Scientist: The target is a TfoX family protein from Sphingobacterium: MAYNNELVNRVRERLSLEDNMEVEEKKMFSGLSFLVNGKMCINISHDNLMCRYNAELEDEVSGKKGFLPMMMKGKQLKGYCYVEPSGFQKSDDFEYWIKTCLDYNPSAKASKKKM

The starting minibinder is: NKEIKRIEKELEKVADKFYKLAEKVKGKKDPKAEKLFEKLKKILRKLYNAKLKALRKKYGKDADKNKDFQKEKIELERHIMLPQIYFYINLTEN

Folding the sequences together gives this model.
Amino acid sequence: MAYNNELVNRVRERLSLEDNMEVEEKKMFSGLSFLVNGKMCINISHDNLMCRYNAELEDEVSGKKGFLPMMMKGKQLKGYCYVEPSGFQKSDDFEYWIKTCLDYNPSAKASKKKM
Amino acid sequence: NKEIKRIEKELEKVADKFYKLAEKVKGKKDPKAEKLFEKLKKILRKLYNAKLKALRKKYGKDADKNKDFQKEKIELERHIMLPQIYFYINLTEN
């Protein structure tokens, strides 16, 4: 099982341009997570980004090319999505997803709801 | 599938331990929380391997060349990744 190391490098390089950010990488089974200032921000799973976003932006985010909802027990886990490669092929689209995740990150909170 | 059901029961036990520990540990890198997460990853690896084996059996020896198999495999990978993300967030963030 592998995830795209080129995509990991692309995200790592982009995050390195941000000032005053603490970035940690956490290895998962079949993926890699970027934690920003102690909170999970962006993940790589297979060839996809996995993004954590402000759920209030659902209408905008869910309309973007490459968006896939994350489903848990048949119900969408709002505020989390996959993005297929078509959604970040262009550099402007990639930047959109990075900024969307970074904009949410300071206010990110864990759900107390059991899975 | 007997093996899959056994592994799913093991996962439930770890999930129960997770919820109990999460109530006590909030946003700290607790050694017990990290150890529990590593155990979760091992169980999910076993679950993935068992489900992938069943999926390969469904499609036969040319499974890797079958587009429907590849689609189901990606969906399985997403199913395995999701609990890791959700549990790690709930173990490490308030």

All structures and binding outcomes here are computed predictions, not measurements.

What does N94->L do at the binder's C-terminus?

Colleague: It ranks lower than the start, so N94 stays. Leucine rests against target A110, which asparagine only grazes. Farther away, binder E34 loses its salt bridge to target K26, and binder F37 leaves target K26 and M28, though these shifts may not be the cause.

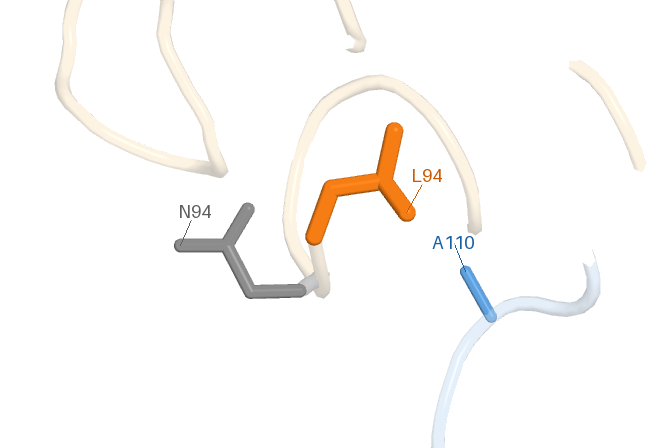
N94->L beside target A110, with the old side chain gray, the new one orange and target residues blue. The close-ups each come from a single predicted structure, whose polar contacts are dashed; the discussion ignores those that don't recur across predictions.

Scientist: What about E38->S in the second helix?

Colleague: The ranking is essentially unchanged, and the start remains the best design so far. Serine gives up the glutamate's salt bridge to target K26 and finds no lasting partner, which suggests that this bridge contributes little.

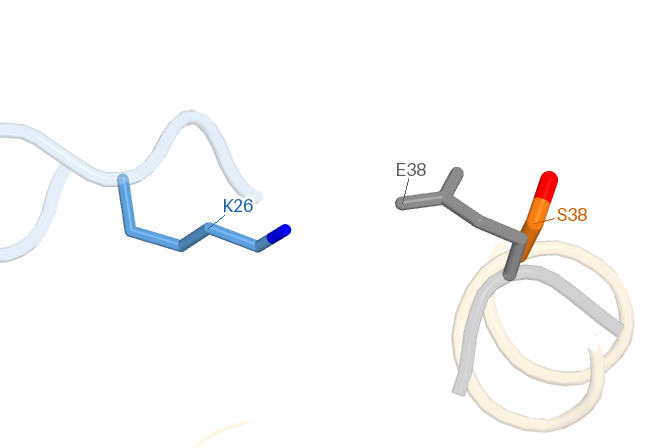
E38->S with target K26.

Scientist: And R78->K in the third helix?

Colleague: This mutant ranks higher and becomes the best design so far. Lysine still lies against target Y82, but the backbone hydrogen bond to that residue and the salt bridge to target E84 disappear. Neighboring binder E77 gains a hydrogen bond to target H46. The shorter side chain may let the helix settle differently, but the contacts don't clearly explain the gain.

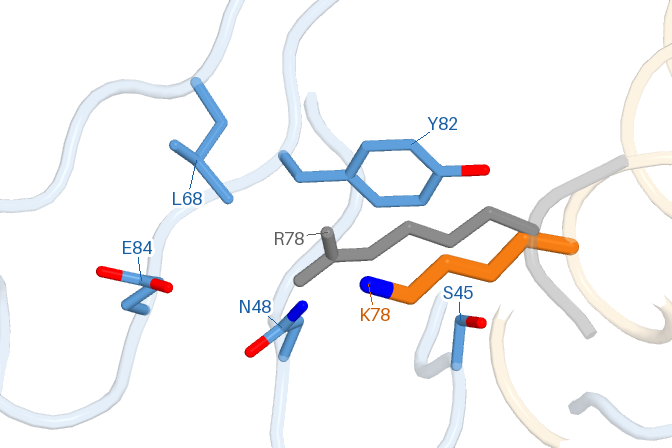
R78->K among target S45, N48, L68, Y82 and E84.

Scientist: With K78 in place, what happens with E93->K in the C-terminal loop?

Colleague: The predicted effect is strongly negative, so E93 is kept. The glutamate lies against target K39, hydrogen-bonds to the backbone of target M40 and forms a salt bridge with target R52. Lysine holds none of these contacts. It cannot accept a hydrogen bond, and its positive charge probably suits the neighborhood of K39 and R52 poorly.

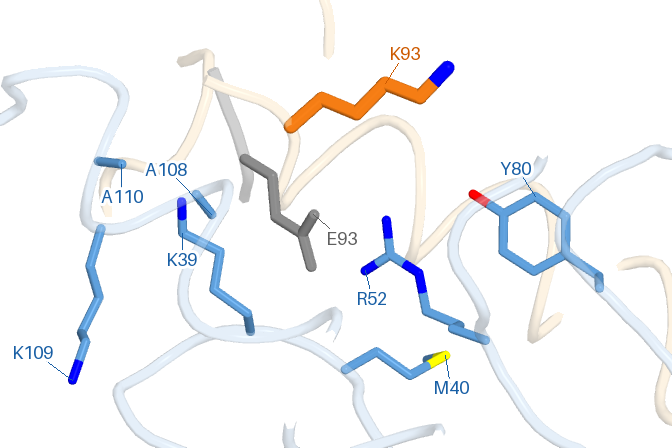
E93->K with target residues including K39, M40 and R52.

Scientist: How does Y19->F in the first helix fare?

Colleague: It ranks far lower and is dropped. Tyrosine touches target K114 and M115 and hydrogen-bonds to the M115 backbone, while phenylalanine makes no stable contact. Binder Y86 also loses its hydrogen bond to target S111. Since only a hydroxyl is removed, that group likely helps hold the target's C-terminal tail against the binder.

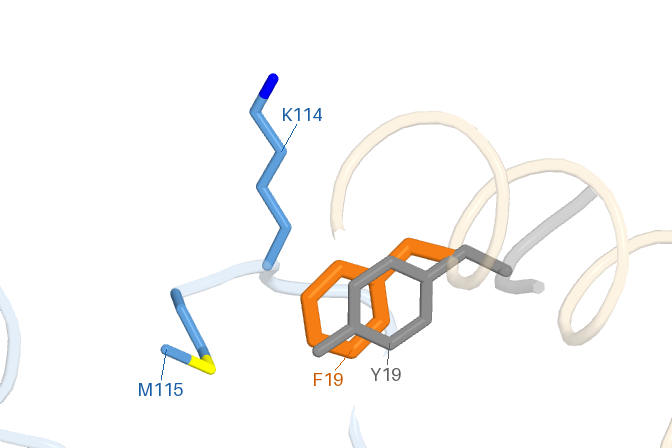
Y19->F beside target K114 and M115.

Scientist: What does Q84->E do in the binder's third helix?

Colleague: Its predicted effect is positive, and it joins K78 in the best design so far. Both side chains sit against target M28 and hydrogen-bond to the backbone of target F29. Binder M81 now reaches target M28 as well. Closer packing nearby could contribute, but the position's own contacts don't reveal a reason.

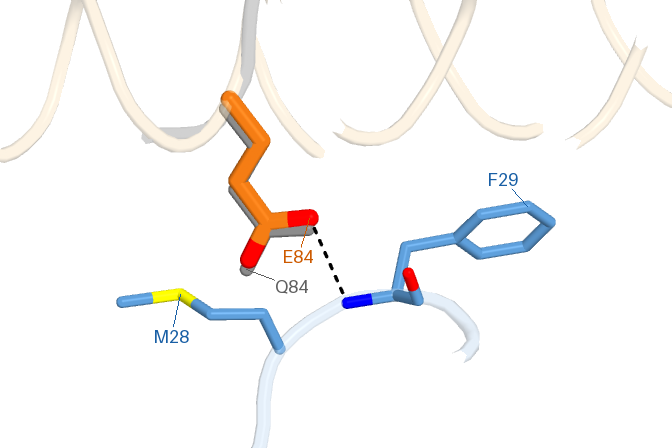
Q84->E next to target M28 and F29.

Scientist: And K28->R, in the loop after the binder's first helix?

Colleague: It ranks about level and isn't carried forward. The substitution preserves the positive charge, and neither side chain has a steady hold on the target, which fits a position outside the interface.

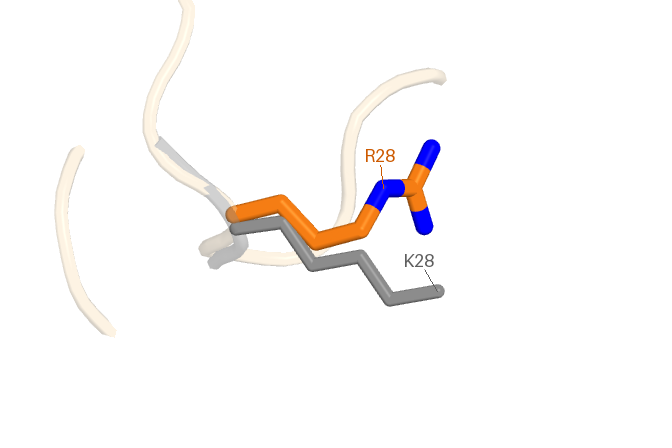
K28->R, with no target residue near enough to draw.

Scientist: What about E77->F + E84->A, both in the third helix?

Colleague: The pair ranks far lower and is discarded. In the best design so far, binder E77 touches target F29, S30 and H46 and hydrogen-bonds to H46, while binder E84 bonds to the F29 backbone. Neither new side chain can form such bonds. However, the mutant cannot be placed reliably on the target, so its contacts are unknown, and neither substitution can be blamed alone.

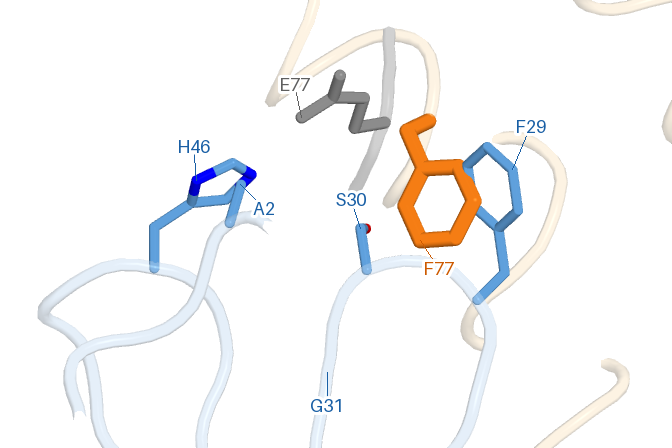
E77->F laid onto the earlier design's pose, near target F29, S30, G31 and H46.

Scientist: How about K20->R + E84->V, in the first and third helices?

Colleague: The predicted effect is neutral, so neither is adopted. Binder K20 has no steady partner, whereas arginine comes near the similarly charged target K114. Valine only brushes target M28 and F29 and lacks the backbone hydrogen bond. That bond therefore seems dispensable, at least in this combination.

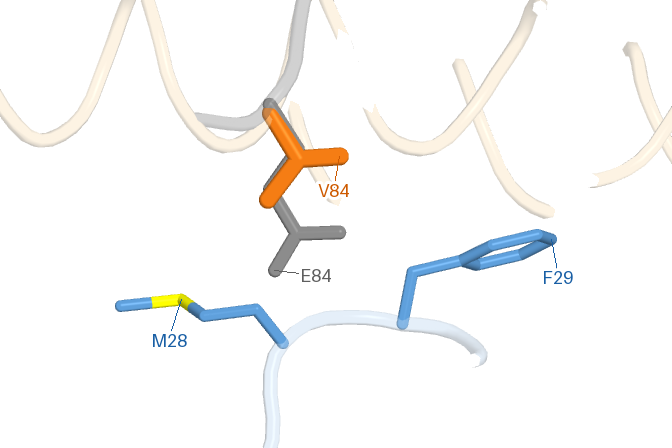
E84->V beside target M28 and F29.

Scientist: What comes of R45->K in the second helix?

Colleague: It ranks lower, and arginine stays. Either residue leans on target F29, but with lysine, binder E77 and M81 both stop packing against F29, despite some new contacts nearby. Arginine's broad, flat guanidinium group may better support the arrangement around this aromatic ring.

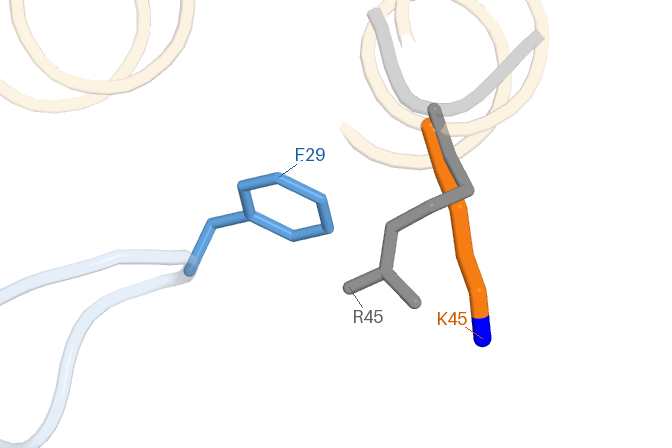
R45->K with target F29.

Scientist: What does E93->Q do in the C-terminal loop?

Colleague: This mutant ranks far lower and is set aside. Glutamine merely skims target A110, giving up the contacts with target K39, M40 and R52. It is nearly the size of glutamate but neutral, so together with the lysine result, it points to negative charge as what holds this residue in place.

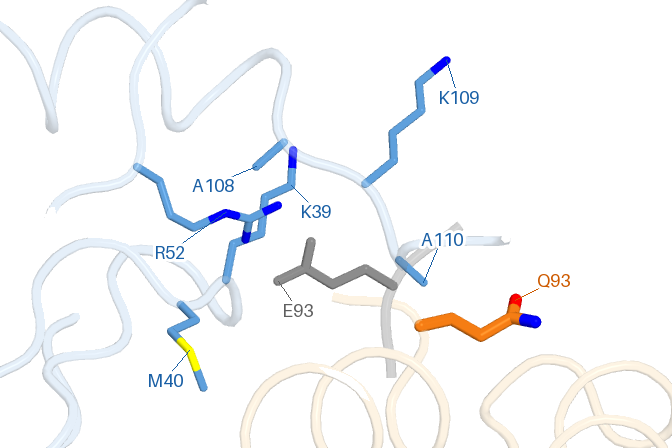
E93->Q with target residues including K39, M40, R52 and A110.

Scientist: And M81->T + E93->Y, in the third helix and the loop beyond it?

Colleague: The predicted effect is large and negative, so neither is kept. Binder M81 spreads across target M28, F29, G31 and S45, and the shorter threonine trades that packing for hydrogen bonding to target S30. Tyrosine loses the glutamate's contacts, including the bridge to target R52, and hardly reaches target K109. Losing E93 could be enough to explain the drop, so threonine's own effect is unclear.

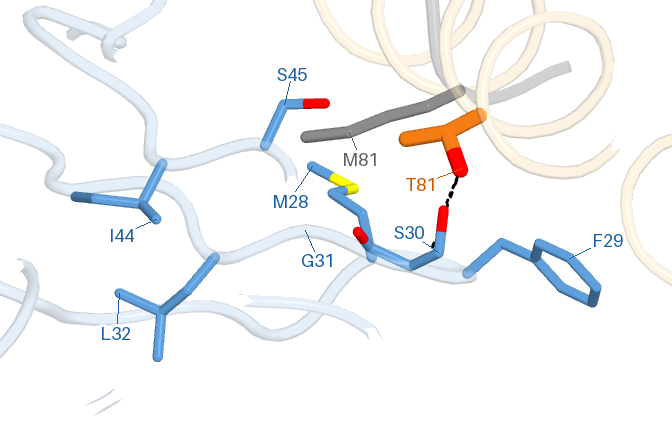
M81->T with target residues including M28, F29, S30, G31 and S45.

Scientist: How does E23->Q + E77->W do, in the first and third helices?

Colleague: It ranks about the same, leaving the best design so far unchanged. Binder E23 rests on target K112, while glutamine hydrogen-bonds to that residue's backbone. Tryptophan gives up target S30 and H46 but stays against target F29 and bonds to its backbone. Binder Y48 and I80 lose F29, while binder K41 and E84 gain it. These exchanges may cancel, and position 77 evidently can hold a large aromatic residue in this setting.

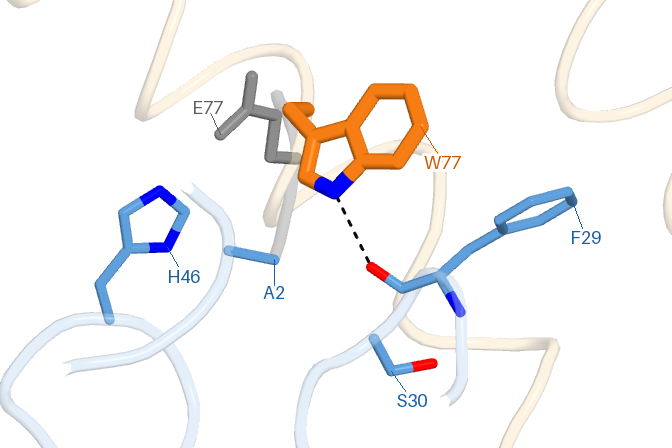
E77->W among target A2, F29, S30 and H46.

Scientist: What about L82->F + P83->M, side by side in the third helix?

Colleague: The mutant ranks higher and becomes the best design so far. Leucine touches target M70, M72 and L77. Phenylalanine keeps M70 and L77, leaves M72 and adds target M50, Y80 and M115. At binder position 83, proline's contact with target M72 gives way to methionine's with target M115. The aromatic ring plausibly fills this methionine-rich surface better, and replacing proline restores a backbone NH that may steady the helix. The two effects can't be separated here.

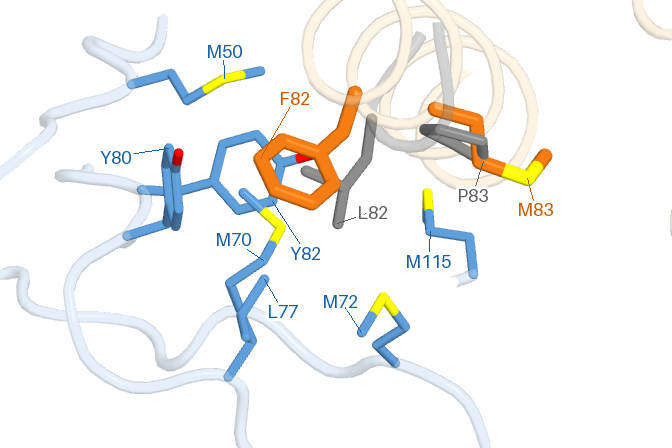
L82->F + P83->M among target M50, M70, M72, L77, Y80, Y82 and M115.

Scientist: On that background, what does A15->W do in the first helix?

Colleague: The predicted effect is negative, so alanine remains. Alanine has no regular target contact, whereas tryptophan reaches target K114, and binder E12 gains a salt bridge to the same lysine. But binder Y19 loses its hydrogen bond to the backbone of target M115. The bulky ring may nudge the target's tail out of a more favorable position.

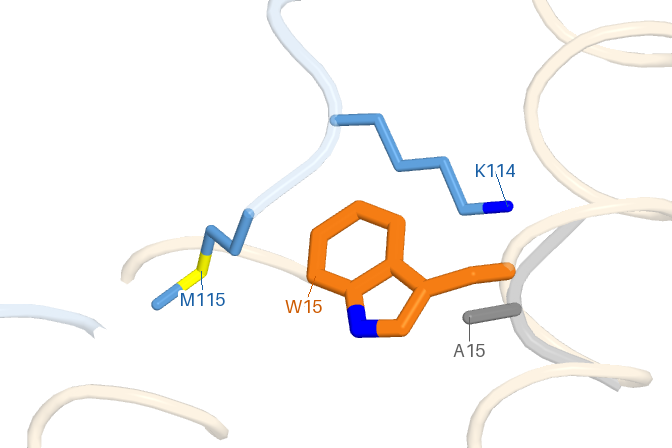
A15->W near target K114 and M115.

Scientist: And F82->I + E93->Q, in the third helix and C-terminal loop?

Colleague: It ranks far lower, and both are left out. Isoleucine touches only target M70 and Y82, covering less than phenylalanine. Glutamine again loses target K39, M40 and R52, making just glancing contact with target K109 and A110. Binder N94 picks up K39 and R52, apparently without compensating. Because E93->Q alone already ranks far lower, the cost of isoleucine is uncertain.

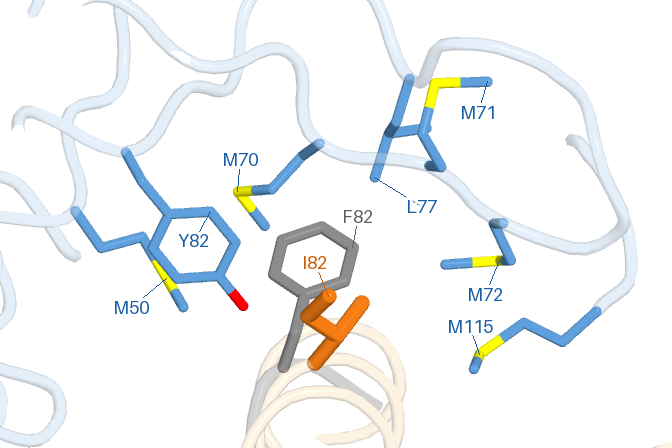
F82->I with target residues including M50, M70, L77, Y82 and M115.

Scientist: Which design ranks best overall?

Colleague: The one carrying R78->K + L82->F + P83->M + Q84->E. It ranks far higher than the start, and its interface is predicted with confidence.

Its sequence is: NKEIKRIEKELEKVADKFYKLAEKVKGKKDPKAEKLFEKLKKILRKLYNAKLKALRKKYGKDADKNKDFQKEKIELEKHIMFMEIYFYINLTEN

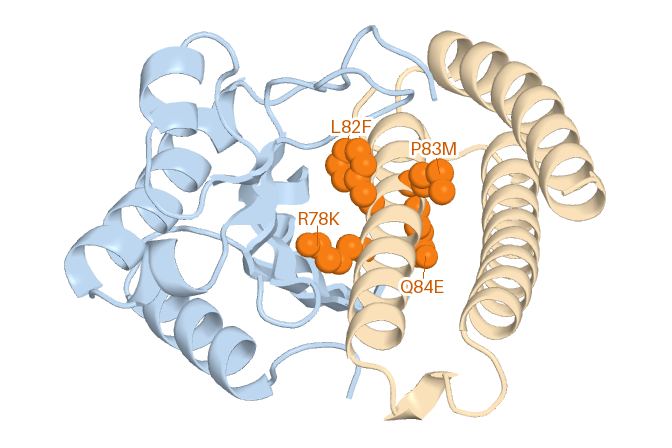
The final complex, with the target pale blue, the binder pale orange and the side chains that differ from the start as orange spheres.

Scientist: So what does this target want from a binder?

Colleague: The predictions favor a broad hydrophobic face on the third helix. Binder M81, F82, I85, Y86, Y88 and I89 cover a surface that includes target M28, M40, M50, M70, L77 and Y80, though much of that face is supported only by modelled contacts. Phenylalanine at binder position 82 and methionine at 83 are favored as a pair.

The clearest requirements are polar. Binder position 93 needs its glutamate by target R52 and the M40 backbone, and position 19 needs tyrosine's hydroxyl by the backbone of target M115. Elsewhere on the binder, the predictions prefer arginine to lysine at 45, beside target F29, but lysine to arginine at 78, beside target Y82. They prefer glutamate to glutamine at 84, although valine is tolerated alongside R20. Serine at 38 and arginine at 28 make little difference.

They disfavor neutralizing or reversing the charge at binder position 93, removing the hydroxyl at 19, placing tryptophan at 15, and combining phenylalanine at 77 with alanine at 84. An added contact at the edge of the interface does not by itself improve predicted binding, so check which existing contacts survive it.